User: What chemical problem does this site on the MSS4-like guanine nucleotide exchange factor of Sarcoptes scabiei pose for a nanobody?

Target: MAEPEEICEDPPLKFEVNDAGKNAINVYCKIPGCKSLVFLADCALLEQYERVLPIDKTETLVKRFWRIDNMYQFENVSFTQEADTKDGKIKYLACCDCEYGPIGFQDLDTKICYVACDRVCYADCSSR

Starting nanobody: QVQLVESGGGLVQPGGSLRLSCAASGSDLSINDTGWYRQAPGKQRELVAHIFSFGDINYADSVKGRFTISRDNAKNTVYLQMNSLKPEDTAVYYCNENKPKSPGGYVIRKDGGDSWGQGTQVTVSS

Computed backbone of the complex, before any changes:
Amino acid sequence: MAEPEEICEDPPLKFEVNDAGKNAINVYCKIPGCKSLVFLADCALLEQYERVLPIDKTETLVKRFWRIDNMYQFENVSFTQEADTKDGKIKYLACCDCEYGPIGFQDLDTKICYVACDRVCYADCSSR
Amino acid sequence: QVQLVESGGGLVQPGGSLRLSCAASGSDLSINDTGWYRQAPGKQRELVAHIFSFGDINYADSVKGRFTISRDNAKNTVYLQMNSLKPEDTAVYYCNENKPKSPGGYVIRKDGGDSWGQGTQVTVSS
């Protein structure tokens, strides 16, 4: 069953960070029925980082990101074409199995990747 | 229809070298992301080396310094030069191709993507 309509905009992460400050569990694509594993547990640091993402033609403020310093730590992810933003050149991140995105971005100067915590799923959604 | 044909596998002594080739037809390796993967008996398939359409290269930690991936656009072929081979390199090696989702983009898929070759056996044993 899909989550109730009353889901918090910034829900607390029930799947807390581990002792190293990294995601305690695997992270999956948010689309129901998509089985795409984005990254494994113990891969990404939780970071308070405010960035506006272009979601469905709406600029949406995102406050928490999973930070991944080496893009090869991803299991499955798609990087889009470059975009010039006021904060520099980036590539947006999306699910490589479906079209769901943006789920985050890569800063092309640092190569660091940021995955929006509320744009991914923390359980295998294929059972829904 | 895309076809990827691996060749160059075989039996080699520890410390030896092999060069694998992946020849493509029905696709253009100069604009797609291409990788070598391997699967040992009883193990999951793993990425060995990946070359992106824009030229960047990634290696698995276990092969860095020993393996070199390269691409010959004129022959539509990707190579894997394997030096200093070890028994743990024994596996079936597969060529894999991913088409980027957008121009100038790229894809990371640890399980591999759109098209696979049939595989070539590499055995490192005395």

Model: The site combines exposed strand backbone, nonpolar side chains and charged groups, so a binder must cover greasy surface while replacing the hydrogen bonds that polar atoms make with water. All structures and binding effects described here are computed predictions, with no laboratory measurement behind them.

Numbering runs sequentially along each chain, without an antibody scheme. In the binder's CDR3 loop, Tyr106, Ile108 and Lys110 pair their backbones with target Phe79, Val77 and Glu75, while CDR2 rests against target Met71 and Tyr72. This design is our first reference, and any variant that outperforms the reference replaces it.

User: What does I108T/R109L do?

Model: It is predicted to destabilize the complex severely. In the reference, binder Ile108 nestles among target Met71, Tyr72, Phe74 and Phe79, and binder Arg109 forms a salt bridge with target Asp97. The variant cannot be placed reliably, so its contacts are unknown. Losing nonpolar bulk, the charge pair or both could be responsible.

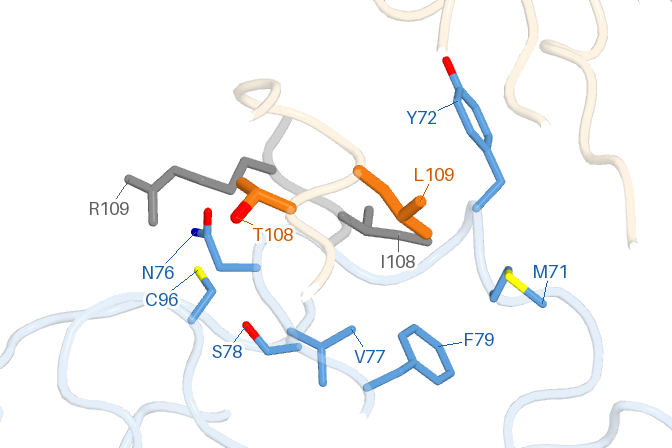
I108T/R109L near target Met71, Tyr72, Phe79 and Cys96, with old side chains gray, new ones orange and target residues blue. Throughout, dashed lines are the polar contacts of just the one model drawn; a bond that most other predictions lack is treated as absent in the text.

User: How about I57T/S102F?

Model: The modelled interface improves, and both edits enter the reference. Binder Ser102 hydrogen-bonds to the backbone of target Gln81, whereas Phe102 lies across target Ser78, Thr80 and Ala94. In CDR2, Ile57 only grazes target Tyr72, and Thr57 has no consistent contact. The ring's broad coverage is the likelier cause, though this trial cannot separate the edits.

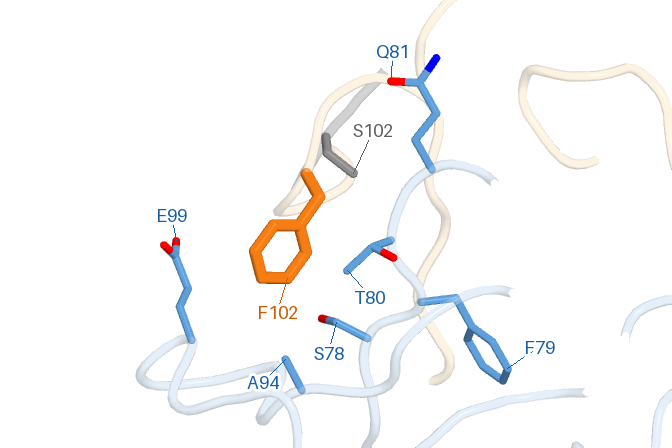
S102F beside target Ser78, Thr80, Gln81 and Ala94.

User: And P103I, next door?

Model: Predicted affinity falls, so proline stays. Either residue merely brushes target Gln81, and binder Lys101 even gains a hydrogen bond to the backbone of target Cys96. The contacts do not explain the loss; perhaps proline's rigidity helps shape the loop.

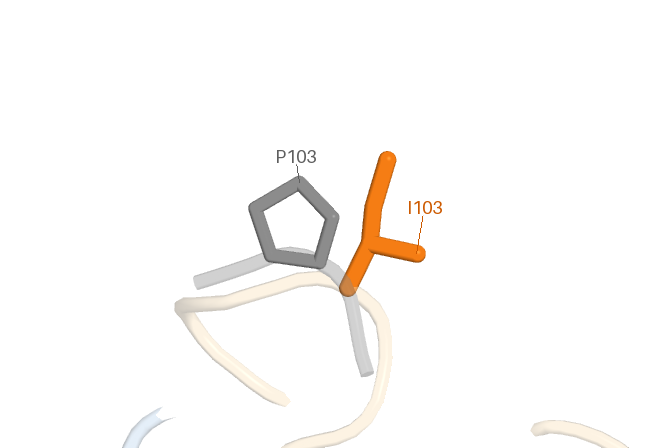
P103I, with no target residue near enough to draw.

User: What happens with N58Y/V107H?

Model: The calculation disfavors the pair. Binder Tyr58 leans on target Tyr72, as asparagine does. Binder His107 keeps valine's contact with target Cys96 and adds packing and a hydrogen bond with target Ser78, while binder Lys101 gains a salt bridge to target Glu99. These gains leave the result unexplained, although stripping water from histidine may be costly.

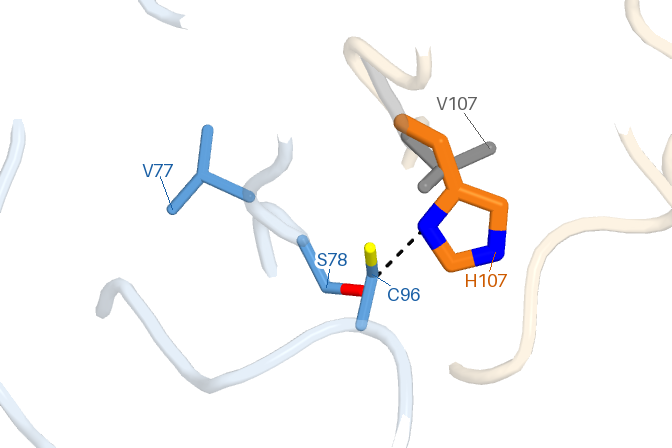
V107H alongside target Val77, Ser78 and Cys96.

User: What about F52H/N58F in CDR2?

Model: Predicted affinity rises, making this the reference. Binder His52 retains phenylalanine's contact with target Met71 and also reaches target Tyr72, forming a hydrogen bond. Binder Phe58 meets that same tyrosine with a broader nonpolar face than asparagine offers. Tyrosine accommodates both polar and aromatic partners, so either edit could help.

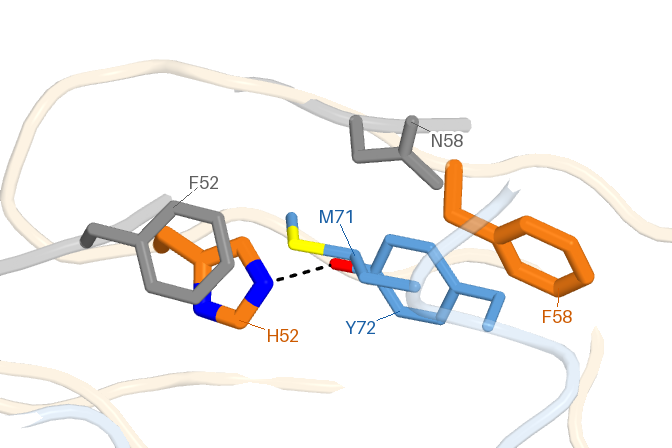
F52H/N58F with target Met71 and Tyr72.

User: How does G104V/I108Q fare?

Model: It is strongly disfavored by the calculation, which finds no dependable bound arrangement. In the reference, binder Gly104 hydrogen-bonds through its backbone to target Lys91, and binder Ile108 occupies the nonpolar patch around target Met71 and Phe74. Valine might strain the loop, and glutamine would bring an amide into greasy surroundings.

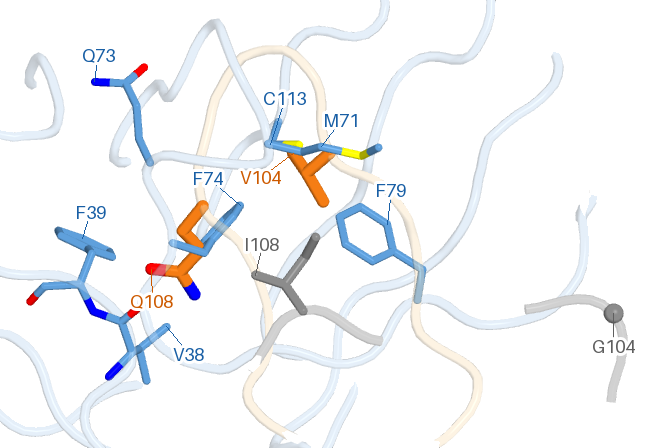
G104V/I108Q overlaid on the earlier design's pose, near target Met71, Phe74 and Phe79.

User: And F54L?

Model: This edit is predicted to stabilize the complex and joins the reference. Both side chains at this CDR2 position only skim target Lys91. Elsewhere, binder Asp111 comes close to target Glu75, a normally repulsive pairing, so the contacts offer no clear reason for the gain.

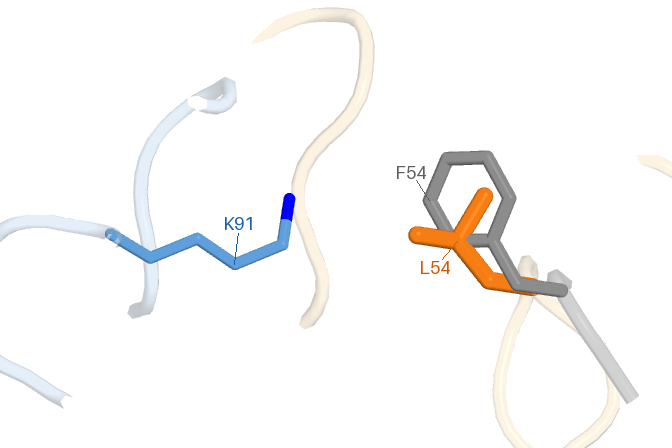
F54L near target Lys91.

User: What does G104S do?

Model: Predicted affinity falls sharply, although the backbone hydrogen bond to target Lys91 survives. Binder Ile108 shifts its packing from target Val77 to Phe79, and binder Asp111 no longer sits near target Glu75. Neither change obviously accounts for such a loss. Glycine may permit a backbone shape that residues with side chains adopt poorly, which would also fit the valine variant.

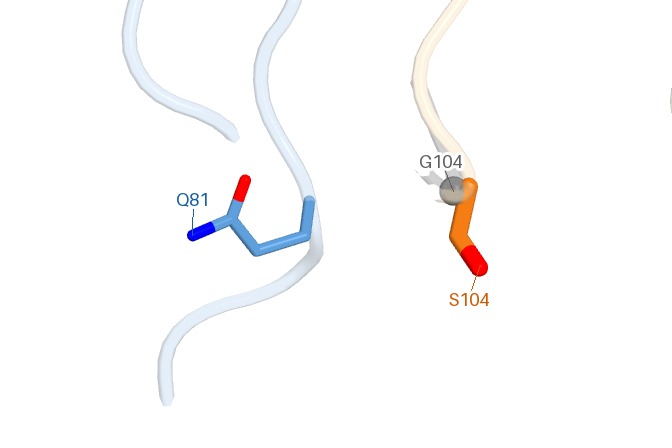
G104S next to target Gln81.

User: What comes of I108S/K110L?

Model: The modelled interface deteriorates badly. Binder Ser108 still touches target Met71 and hydrogen-bonds to its backbone, but loses isoleucine's packing against target Tyr72, Phe74 and Val77. Binder Leu110 gives up lysine's salt bridge to target Glu75 and its hydrogen bond to the Tyr72 backbone. Both positions keep their backbone pairing, which suggests that pairing alone is insufficient.

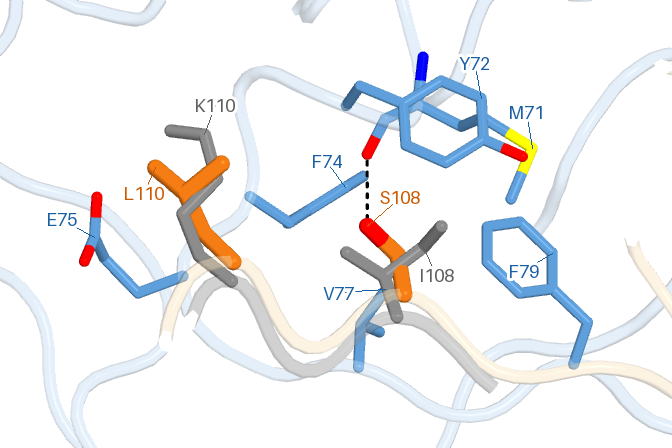
I108S/K110L among target Met71, Tyr72, Phe74 and Glu75.

User: How about D56S/Y106F?

Model: It is predicted to destabilize the complex. Binder Phe106 preserves the ring's contacts with target Met71, Phe79 and Lys91, but lacks the hydroxyl that bonds to target Gln106. Binder position 56 stays peripheral, trading a faint contact with target Lys111 for faint ones with Met71 and Tyr72. The missing hydroxyl is a plausible cause, though it is not isolated.

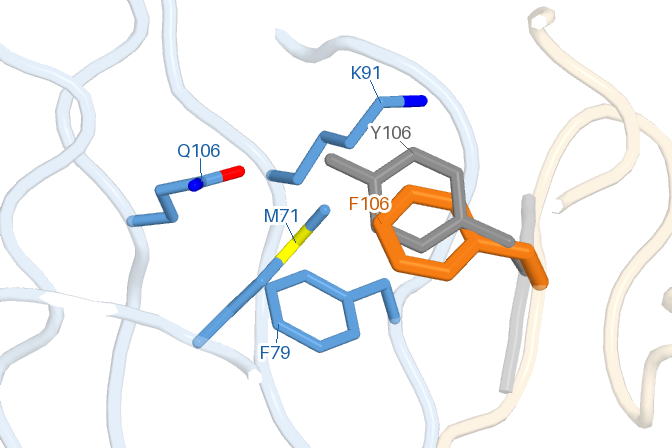
Y106F with target Met71, Phe79, Lys91 and Gln106.

User: And Y106D at the same position?

Model: Here predicted affinity falls steeply. Binder Asp106 gains a salt bridge with target Lys91 and still touches Met71 and Phe79, but the bond to target Gln106 disappears, and binder Val107 loses contact with target Cys96. A charge pair apparently cannot replace a large ring tipped with a hydroxyl.

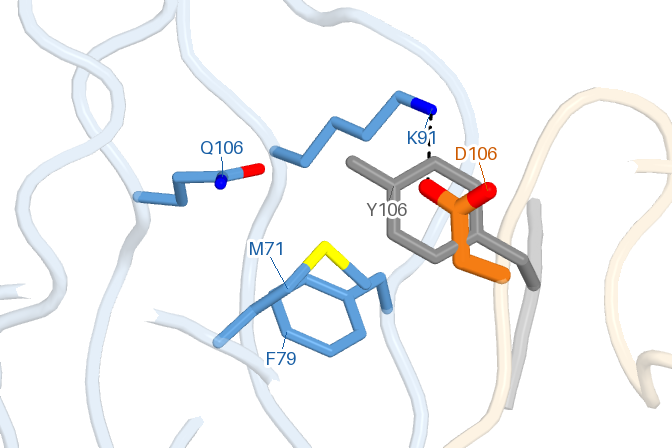
Y106D amid target Met71, Phe79, Lys91 and Gln106.

User: What does V107L/I108F give?

Model: The calculation favors it, and it becomes the reference. Binder Leu107 contacts target Ser78 and Cys96, as valine does. Binder Phe108 keeps the packing against target Met71, Tyr72 and Phe74, along with the backbone bond to Val77, though it no longer packs against that valine. With no new partners involved, the larger side chains may simply fill the space better.

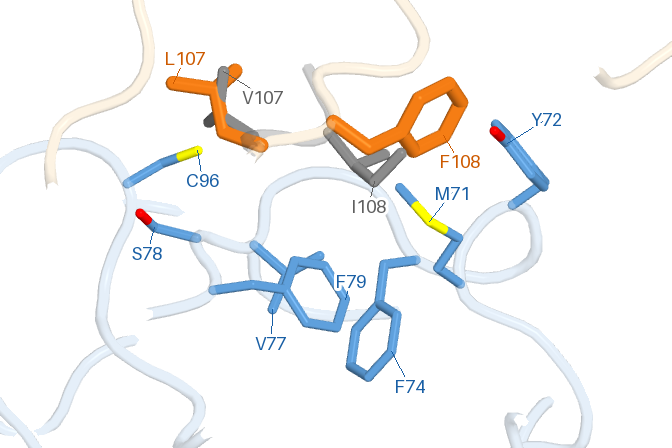
V107L/I108F beside target Met71, Tyr72, Phe74, Ser78 and Cys96.

User: What about F102I?

Model: The modelled interface deteriorates markedly. Binder Phe102 spans target Thr80 and Ala94, whereas Ile102 reaches only Thr80. Binder His52 also loses contact with target Met71. Because this edit stands alone, it suggests that the ring's reach and flat shape matter beyond being nonpolar.

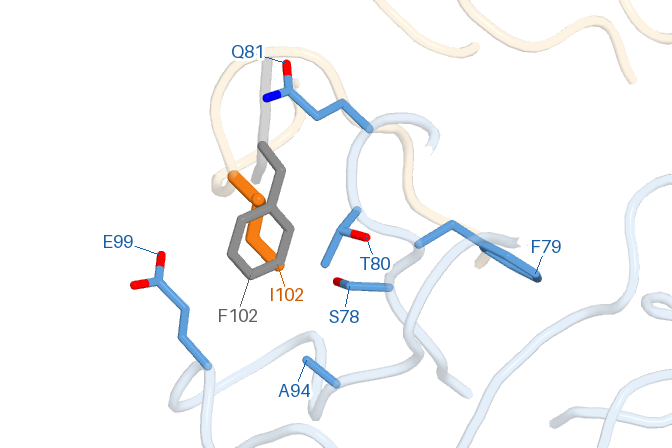
F102I near target Ser78, Thr80 and Ala94.

User: How does F58V/F108Y do?

Model: The pair is disfavored by the calculation. Binder Val58 still meets target Tyr72, with a smaller side chain. Binder Tyr108 keeps phenylalanine's contacts and adds a hydrogen bond to the backbone of target Tyr72, while binder His50 loses its bond to that residue. Reduced coverage or the cost of burying a hydroxyl could be to blame.

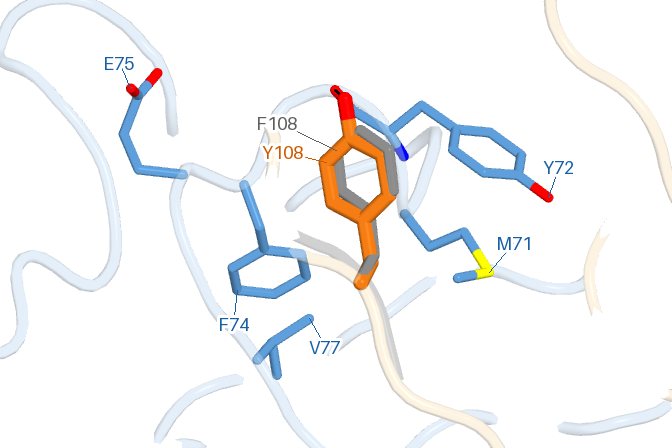
F108Y with target Met71, Tyr72 and Phe74.

User: And G105W/F108I?

Model: Predicted affinity falls, leaving the reference in place. Binder Gly105 lightly touches the target around Thr80; Trp105 presses on that threonine, while binder Phe102 loses its hold on both Thr80 and Ala94. Binder Ile108 keeps phenylalanine's partners and regains packing against target Val77. Tryptophan may displace a useful ring, though the smaller residue at 108 could contribute.

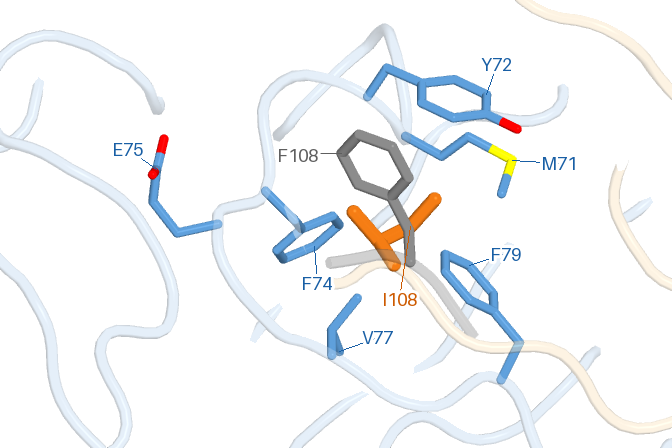
F108I among target Met71, Tyr72, Phe74 and Val77.

User: Which design comes out best, and what does this target want?

Model: The best carries F52H/F54L/I57T/N58F/S102F/V107L/I108F, and its modelled interface is greatly improved over the start and confidently predicted.

Final nanobody: QVQLVESGGGLVQPGGSLRLSCAASGSDLSINDTGWYRQAPGKQRELVAHIHSLGDTFYADSVKGRFTISRDNAKNTVYLQMNSLKPEDTAVYYCNENKPKFPGGYLFRKDGGDSWGQGTQVTVSS

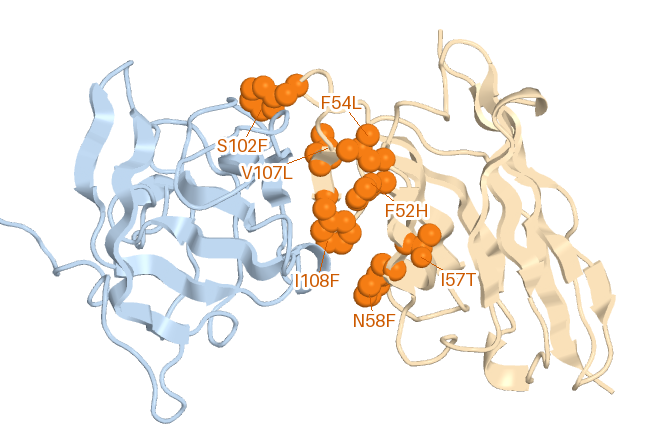
The whole final complex, with the target pale blue, the binder pale orange and side chains that differ from the start as orange spheres.

The predictions favor a CDR3 that pairs its backbone with target Glu75, Val77 and Phe79 and covers the adjacent surface with large side chains. Binder Phe102 spans target Thr80 and Ala94, binder Tyr106 offers a ring to target Met71 and Phe79 and a hydroxyl to Gln106, and binder Phe108, beside nonpolar Leu107, fills the patch at target Met71, Tyr72 and Phe74.

They also favor keeping binder Arg109 and Lys110 opposite target Asp97 and Glu75, and setting binder His50, His52 and Phe58 around target Met71 and Tyr72. These preferences, like those at 107 and 108, rest on contacts and paired edits, so individual contributions are uncertain.

The calculations argue against replacing binder Pro103 or Gly104 and against removing the rings at 102 or 106. More tentatively, they disfavor polar residues at 108 and bulk at 105. An added hydrogen bond or salt bridge does not by itself raise predicted affinity.